# Edits to a helical minibinder against an Aurantimonadaceae adenylate cyclase

The target was an adenylate cyclase from Aurantimonadaceae, possibly a single domain of the enzyme. Its binding site consisted mainly of strands, bordered by a helix and loops.

Target sequence: MAQEIERKFHVTSDDWRALADAGTRIRQFYLASREGLTVRVRRREGRPAVLTLKTGSGLSRGEFEYDIPDADADALEAAHLGTVIEKRRHLVPLGSLTIEVDVFAGPFAPLVTAEIELPAADHAVTLPSWIGREVTDDPRYGNGAMALAGAPPPA

Starting binder sequence: MTKAELKKERKELQEFLVHVKGVKALVMKVYGKKAGKYKPLKKLFDILIATIKGEIAELKRLEAQ

Predicted structure:
């Protein structure tokens, strides 16, 4: 099974838009968020809402996903922690790879991030010129962390 | 960790446990009327709650040292 490695970056210009799809609107909120313990609801344009429970204990690590009706997601949103995240995710091809460009809205605007899933840690990639500073290891750029903070990390 | 730091962490985790129990109650109220889906969700919340309780118990043990 291939190892999945994700790298995350700032985006420094709009040049990616010429290559991107139209994007998918994402709205997500957290019902519980602590290191290793999250309950999240994510709503994607054109797809069922998904309730996700993540556990990160040293003896049991799990991710459990359940499709739920939109009406249930509406009811759960009333209990969200912090700030609801709204963003549009665009897919940009890069050879055999795909870059996910997230354009954040609301209190997180004008943050734009790029994420690239690589088949291996040492996979060679030539980053496009619109890719900026790497933030892969900065936990402040995690969506849960941003939701609780109510703002993007300082630039 | 100092004893003061352990106590602070335990209190924060106890507050989180109360919150998670409230979230469980809300999710079960909204979702649990669909019999086929209720049992797996309840089990997952019970596992999460048990994990938090175990962490609290370990912090209490460390505080007593």
């Amino acid at each position: 099974m291939a190892q999945e490695i994700e790298r995350k970056f700032h985006v420094t210009s709009d040049d990616w838009r010429a290559l991107a799809d139209a994007g998918t609107r994402i709205r997500q909120f957290y019902l519980a968020s602590r290191e290793g313990l999250t309950v999240r609801v994510r709503r994607r344009e054109g797809r069922p809402a998904v309730l996700t429970l993540k556990t990160g204990s040293g003896l049991s690590r799990g991710e459990f996903e359940y499709d739920i009706p939109d009406a249930d997601a509406d009811a759960l949103e009333a209990a969200h922690l912090g700030t609801v995240i709204e963003k549009r995710r665009h897919l940009v091809p890069l050879g055999s790879l795909t870059i996910e460009v997230d354009v954040f809205a609301g209190p997180f605007a004008p943050l734009v991030t790029a994420e690239i899933e690589l088949p291996a840690a040492d996979h060679a990639v030539t980053l496009p010129s619109w890719i900026g500073r790497e933030v892969t290891d900065d936990p402040r750029y995690g969506n849960g962390a941003m939701a609780l903070a109510g703002a993007p990390p300082p630039a | 960790m100092t004893k003061a730091e352990l106590k602070k962490e335990r209190k924060e985790l106890q507050e989180f446990l109360v919150h998670v129990k409230g979230v469980k109650a809300l999710v079960m109220k909204v979702y649990g009327k669909k019999a086929g889906k209720y049992k797996p969700l309840k089990k997952l919340f019970d596992i999460l709650i048990a994990t938090i309780k175990g962490e609290i118990a370990e912090l209490k043990r460390l505080e007593a040292q």

The 65-residue minibinder had two helices joined by a loop. Helix 1 ran from target Arg34 toward the target helix bearing Leu76, while helix 2 lay across strand residues including Leu53, Phe64 and Tyr66. None of these binders was made or assayed, so all structures and binding effects are predictions.

## A35K

Binder Ala35, in the connecting loop, had no persistent contact with the target. Replacing it with lysine was expected to leave affinity about the same. The lysine found no lasting partner either, which probably explained the neutral result, and the edit was not kept.

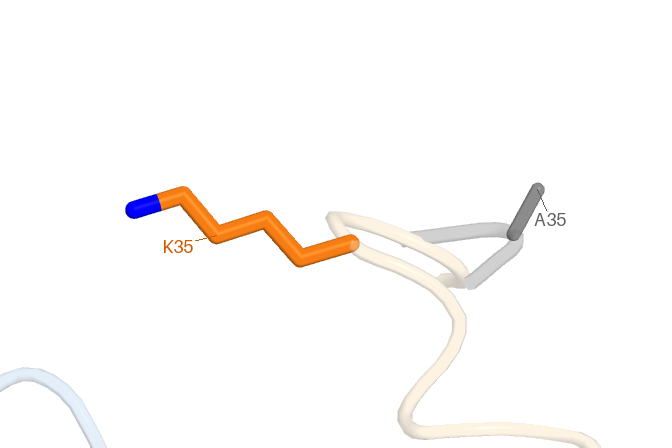
A35K, with the old binder laid onto the new pose, the old side chain gray and the new one orange; target residues, blue in close-ups, are too distant to appear. Here and below, any dashes link polar atoms that lie close in one sampled model; the description keeps to bonds found in a majority of the models.

## F16H/V30L/L48I

In helix 1, binder Phe16 rested against target Ala32, Arg34 and Leu37, and binder Val30 against Asp72, Ala75 and Leu76. Leu48 of helix 2 met target Leu37 and Thr55. The triple mutant was expected to reduce affinity and was set aside. It could not be placed reliably on the target. A more polar ring and two reshaped aliphatic side chains may have loosened the fit, but their effects could not be separated.

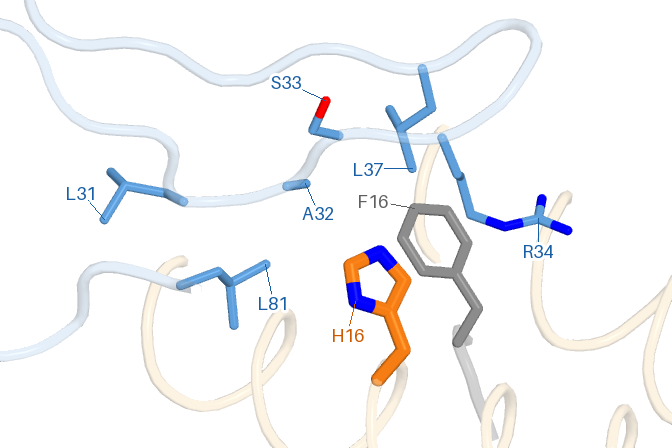
F16H beside target Leu31, Ala32, Ser33, Arg34, Leu37 and Leu81.

## H19L

His19 in binder helix 1 hydrogen-bonded to the backbone of target Leu31 and touched Leu81. Leucine here was predicted to reduce affinity, so histidine stayed. Although the mutant's binding mode was uncertain, a leucine side chain cannot form hydrogen bonds, suggesting that the link to the target backbone mattered.

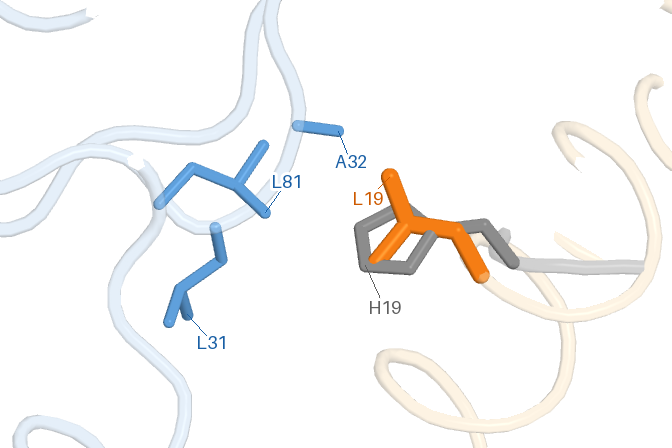
H19L with target Leu31, Ala32 and Leu81.

## V20P

Binder Val20, within helix 1, only grazed target Ala32. A large reduction in affinity was expected from the change to proline, which was discarded. No dependable model of the complex emerged. Proline lacks the backbone amide hydrogen that a helix uses, so distortion of helix 1 was a likelier cause than loss of so light a contact.

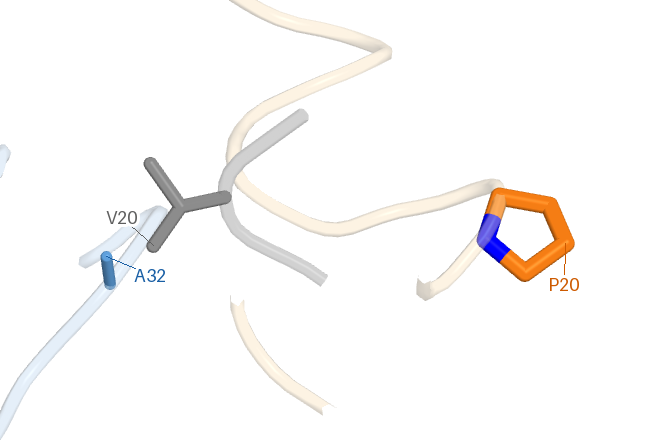
V20P near target Ala32, with the mutant laid onto the earlier design's pose.

## L26Y

Leu26 of binder helix 1 leaned on Leu76 in the target helix. Tyrosine was expected to reduce affinity sharply, and leucine was retained. The new contacts could not be established, but a longer, rigid ring with a polar tip may have fitted poorly where two leucines had met.

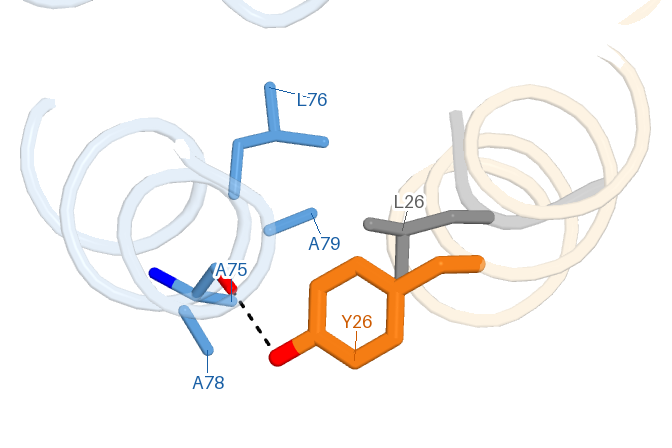
L26Y facing target Ala75, Leu76, Ala78 and Ala79.

## L48R

This edit placed arginine in helix 2, where binder Leu48 had covered target Leu37 and Thr55. The predicted effect was reduced affinity, and the starting sequence remained the best design so far. The mutant's orientation was unresolved. Its charge was plausibly unwelcome against the nonpolar side chain of target Leu37.

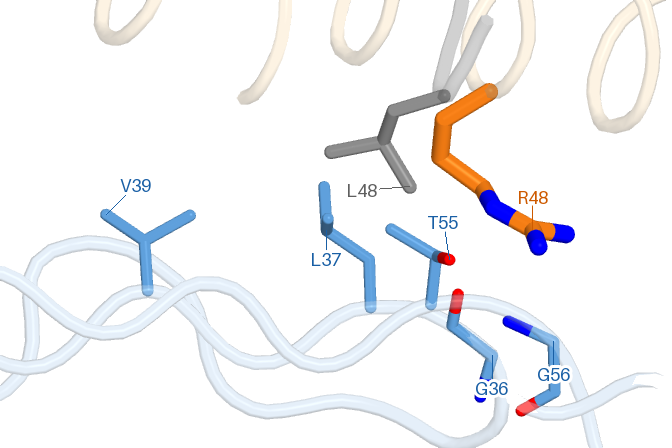
L48R among target Gly36, Leu37, Val39, Thr55 and Gly56.

## F16L/V20L/L41E

Binder Phe16 and Val20 lay by target Ala32, with Phe16 also reaching Arg34 and Leu37. In helix 2, binder Leu41 nestled among target Leu51, Leu53 and Tyr66. Together the edits were expected to reduce affinity greatly, and none was kept. The model gave no trustworthy contacts. Burying glutamate in a hydrophobic cluster was a plausible cost, although the helix 1 edits could also have contributed.

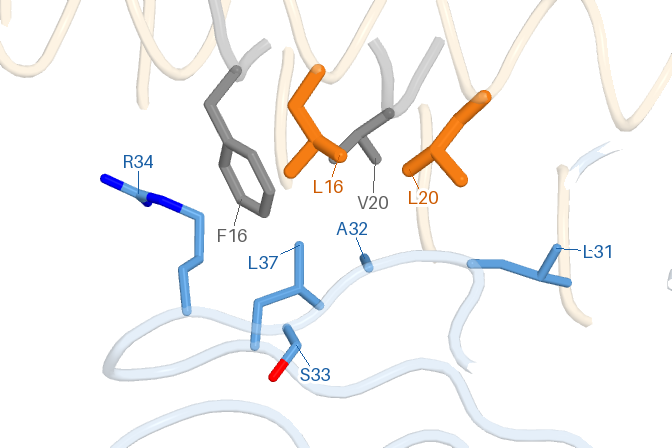
F16L/V20L against target Leu31, Ala32, Ser33, Arg34 and Leu37.

## V23W/K34I/F45M

Val23 in binder helix 1 contacted target Leu31, Lys34 in the binder loop formed a salt bridge with target Asp72, and Phe45 in helix 2 covered target Val39 and Leu53. Much lower affinity was predicted for this mutant, which was dropped. Its position on the target was uncertain. Crowding by tryptophan, removal of the charge pair and loss of the phenyl ring were all possible causes.

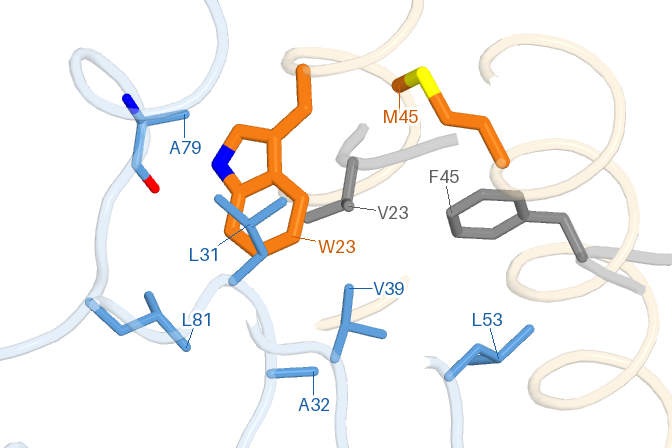
V23W/F45M with target Leu31, Ala32, Val39, Leu53, Ala79 and Leu81.

## E9R/F16R/Y31I

Along helix 1, binder Glu9 formed a salt bridge with target Arg34, Phe16 lay against that same arginine, and Tyr31 touched target Ile68. The combination was expected to reduce affinity and was not adopted. No reliable arrangement was obtained. Two new arginines near target Arg34 may have repelled it, while the share owed to Y31I was unknown.

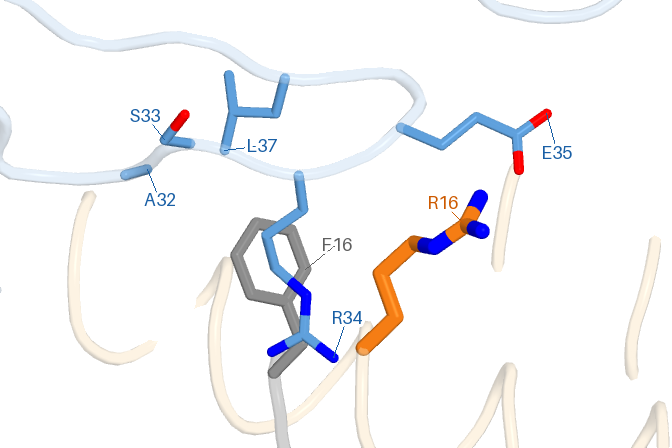
F16R beside target Ala32, Ser33, Arg34, Glu35 and Leu37.

## F16I/V30K/K34H

Binder Phe16 sat on the patch around target Leu37, while binder Val30 and Lys34 engaged the target helix through packing and the salt bridge to Asp72, respectively. These edits were expected to reduce affinity substantially, leaving the starting design in place. The complex was too uncertain to interpret in detail. Losing the aromatic ring and altering both contacts with the target helix could have weakened two separate parts of the interface.

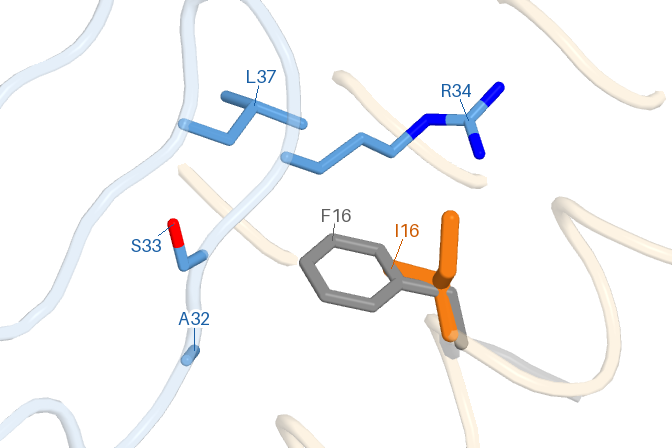
F16I near target Ala32, Ser33, Arg34 and Leu37, with the mutant superimposed on the earlier design's pose.

## P40Q/L44R/I52E

All three edits fell in helix 2. Binder Pro40 had touched target Tyr66, Leu44 had spanned target Leu53, Phe64 and Tyr66, and Ile52 had met target Leu37. The mutant was expected to enhance affinity greatly and became the best design so far, carrying all three edits forward.

Binder Gln40 only brushed target Tyr66, Arg44 retained the contact with target Phe64, and Glu52 still lay against target Leu37. Elsewhere, binder Lys37 gained a contact with target Tyr66, and binder His19 lost its contact with Leu81. These contacts did not explain so large a gain. Replacing proline may have changed the start of helix 2 favorably, or polar side chains may have suited the interface edge, but no edit could be credited alone.

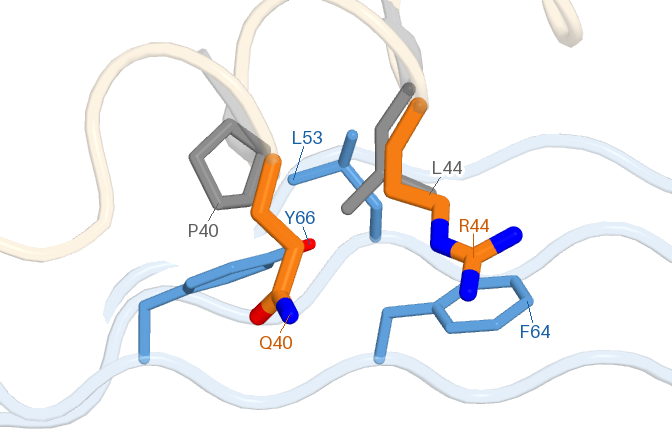
P40Q/L44R with target Leu53, Phe64 and Tyr66.

## E9S/L13Y/F45V

Binder Glu9 and Leu13 in helix 1 held target Arg34 by charge and packing, respectively, and binder Phe45 covered target Val39 and Leu53. Relative to the new best design so far, a large reduction in affinity was expected, and the edits were rejected. The mutant had no well-defined placement. Serine could not preserve the salt bridge and valine may have left a gap over the strands, though a cost from tyrosine was also possible.

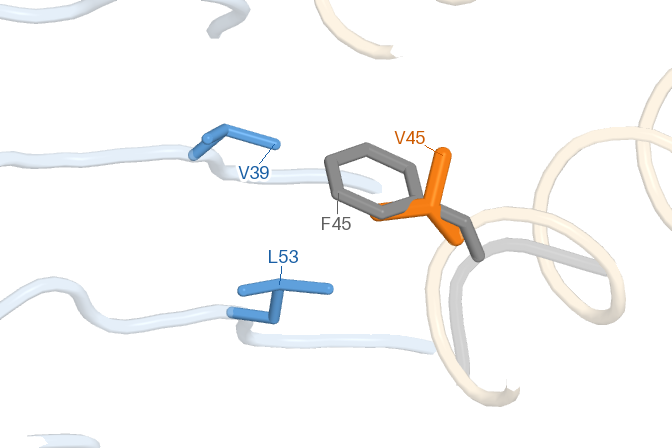
F45V opposite target Val39 and Leu53.

## L13V/L41F/E52D

Binder Leu13 touched target Arg34, Leu41 occupied the target's Leu51, Leu53 and Tyr66 cluster, and Glu52 reached target Leu37. Although each edit preserved broad chemical character, the set was predicted to reduce affinity severely and was not retained. New contacts could not be assigned. Shorter side chains at binder positions 13 and 52 may have fallen short of their partners, or phenylalanine may have overfilled the cluster.

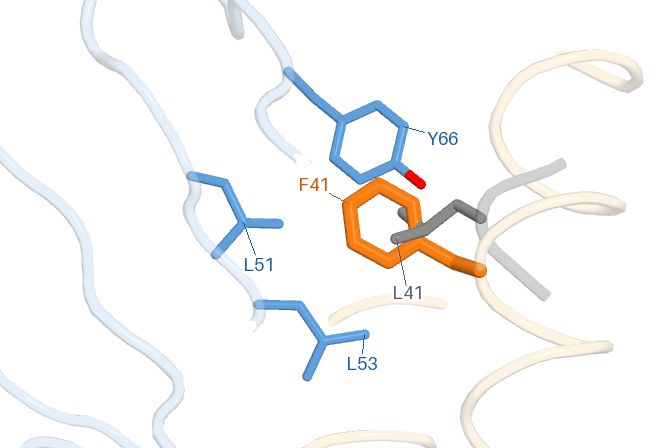
L41F among target Leu51, Leu53 and Tyr66.

## V18K/K34D/I47K

In the best design so far, binder Val18 in helix 1, Lys34 in the loop and Ile47 in helix 2 all lacked stable target contacts. The mutant was nevertheless expected to reduce affinity greatly and was discarded. Its new side chains also lacked steady partners, so direct contacts offered no explanation. The altered charges may have affected the binder's own fold or its longer-range attraction to the target.

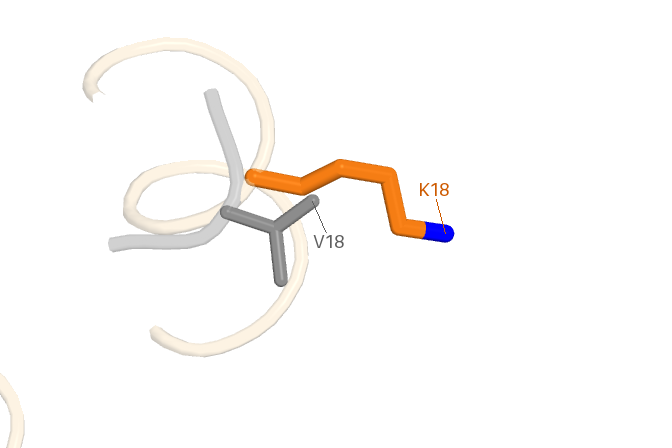
V18K, with no target residue near enough to be drawn.

## L13F

Binder Leu13, which lay along target Arg34, was changed to phenylalanine. Essentially no change in affinity was expected, and leucine stayed. The ring kept the packing contact, while the salt bridge to target Arg34 passed from binder Glu9 to Glu52. Binder Phe16 also reached target Ser33. These gains and losses may have roughly cancelled.

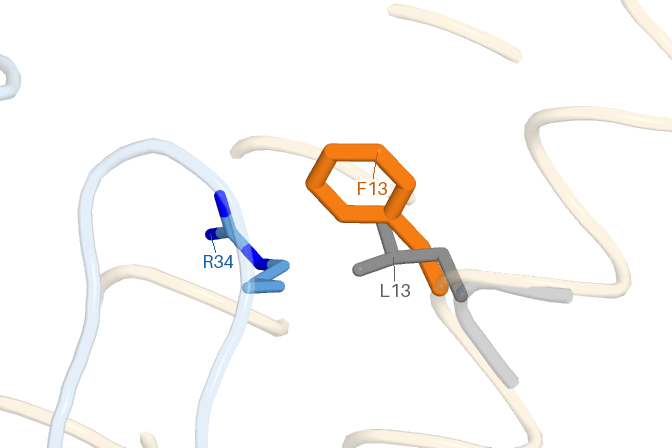
L13F alongside target Arg34.

## Y31F/K42E/R44S

Binder Tyr31 contacted target Ile68. In helix 2, Lys42 had no regular target partner, and Arg44 rested on target Phe64. The prediction for this combination was strongly reduced affinity, so it was not carried forward.

Binder Phe31 still met target Ile68, and Ser44 touched target Phe64 and hydrogen-bonded to Tyr66. Binder Gln40 gained a backbone hydrogen bond to that tyrosine, while Lys37 lost contact with it. Binder His19 shifted from target Ala32 to Leu81, and binder Val27 replaced Val30 against target Leu76. These exchanges did not clearly account for the loss, which might have involved the missing hydroxyl at position 31 or the charge reversal at 42.

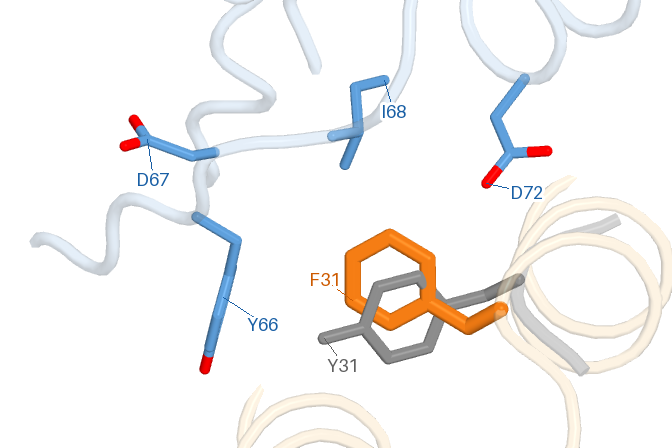
Y31F near target Tyr66, Asp67, Ile68 and Asp72.

## V20L/R44L/L48R

Binder Val20 lightly touched target Ala32 and Leu37, Arg44 met target Phe64, and Leu48 covered target Leu37 and Thr55. Editing all three was expected to reduce affinity by a wide margin, and the best design so far was unchanged.

Binder Leu20 skimmed target Leu37, and Leu44 contacted target Leu53 and Phe64. Binder Arg48 stayed against target Leu37 and hydrogen-bonded to the backbone of Glu35 and Gly36, but its charge came close to target Arg34. That arginine lost its contacts with binder Glu9 and Leu13, and binder Phe16 left target Ala32. New contacts from binder His19 to target Leu81 and binder Tyr31 to target Tyr66 apparently did not compensate. Charge repulsion was a likely contributor, consistent with L48R alone, although the other edits may have added to the loss.

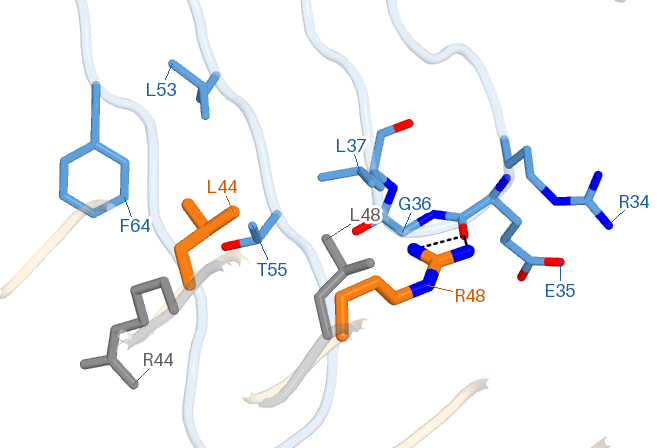
R44L/L48R with target Arg34, Glu35, Gly36, Leu37, Leu53, Thr55 and Phe64, the old binder laid onto the new pose.

## R44S

Binder Arg44, which rested on target Phe64, was changed to serine with no accompanying edit. This mutant was expected to enhance affinity and became the best design so far.

Ser44 touched target Phe64 and Tyr66 and hydrogen-bonded to the latter. Binder Gln40 added a backbone hydrogen bond to target Tyr66, while binder Phe16 reached target Ser33 and binder Val27 reached target Leu76. The small polar side chain probably let helix 2 settle more closely against the strand. The result also suggested that the predicted loss with Y31F/K42E/R44S depended on one or both of the other edits.

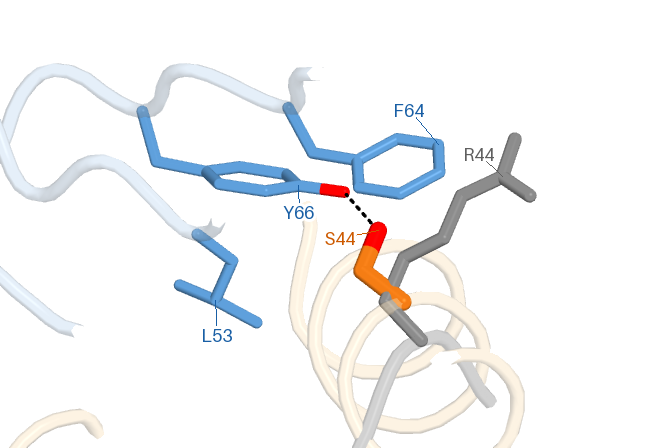
R44S with target Leu53, Phe64 and Tyr66.

## P40Q/L44S/I52E and the preferences of the site

The best design overall differed from the start by P40Q/L44S/I52E. Its interface was modelled with confidence, and its edits together were expected to enhance affinity greatly.

Final binder sequence: MTKAELKKERKELQEFLVHVKGVKALVMKVYGKKAGKYKQLKKSFDILIATEKGEIAELKRLEAQ

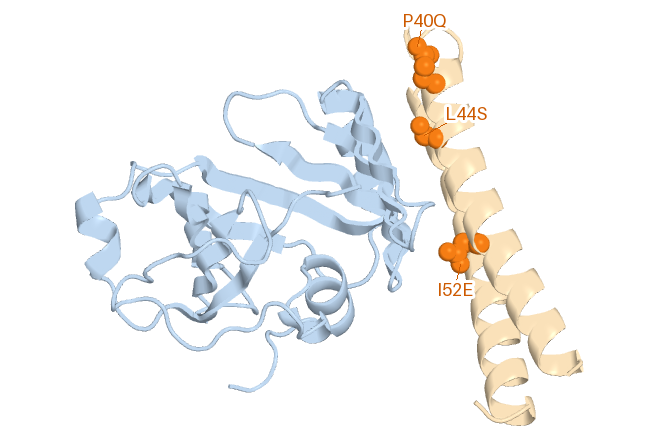
The whole final complex, with the target pale blue, the binder pale orange and the side chains changed by P40Q/L44S/I52E as orange spheres.

The predictions favored a closely fitted hydrophobic face. Binder Leu41, Phe45 and Leu48 covered the strands around target Leu53, while binder Phe16, Val20 and Val23 lined the region around target Leu31 and Leu37. Binder Leu26, Val27 and Val30 supplied aliphatic packing against target Leu76. Several of these positions were edited only in combination, and Val27 not at all, so their individual requirements remained tentative.

Around this face, the predictions favored specific polar contacts: binder His19 bonded to the backbone of target Leu31, and Gln40 and a small Ser44 engaged target Tyr66. Near target Arg34, the preferred design had acidic residues at binder positions 9 and 52, with leucine or phenylalanine about equally suitable at 13.

The models disfavored proline in the middle of helix 1, leucine at binder position 19, tyrosine at 26 and arginine at 48. Combined edits also cautioned against added positive charge near target Arg34, charge or extra bulk at binder position 41, and assuming that residues without target contacts could be changed freely.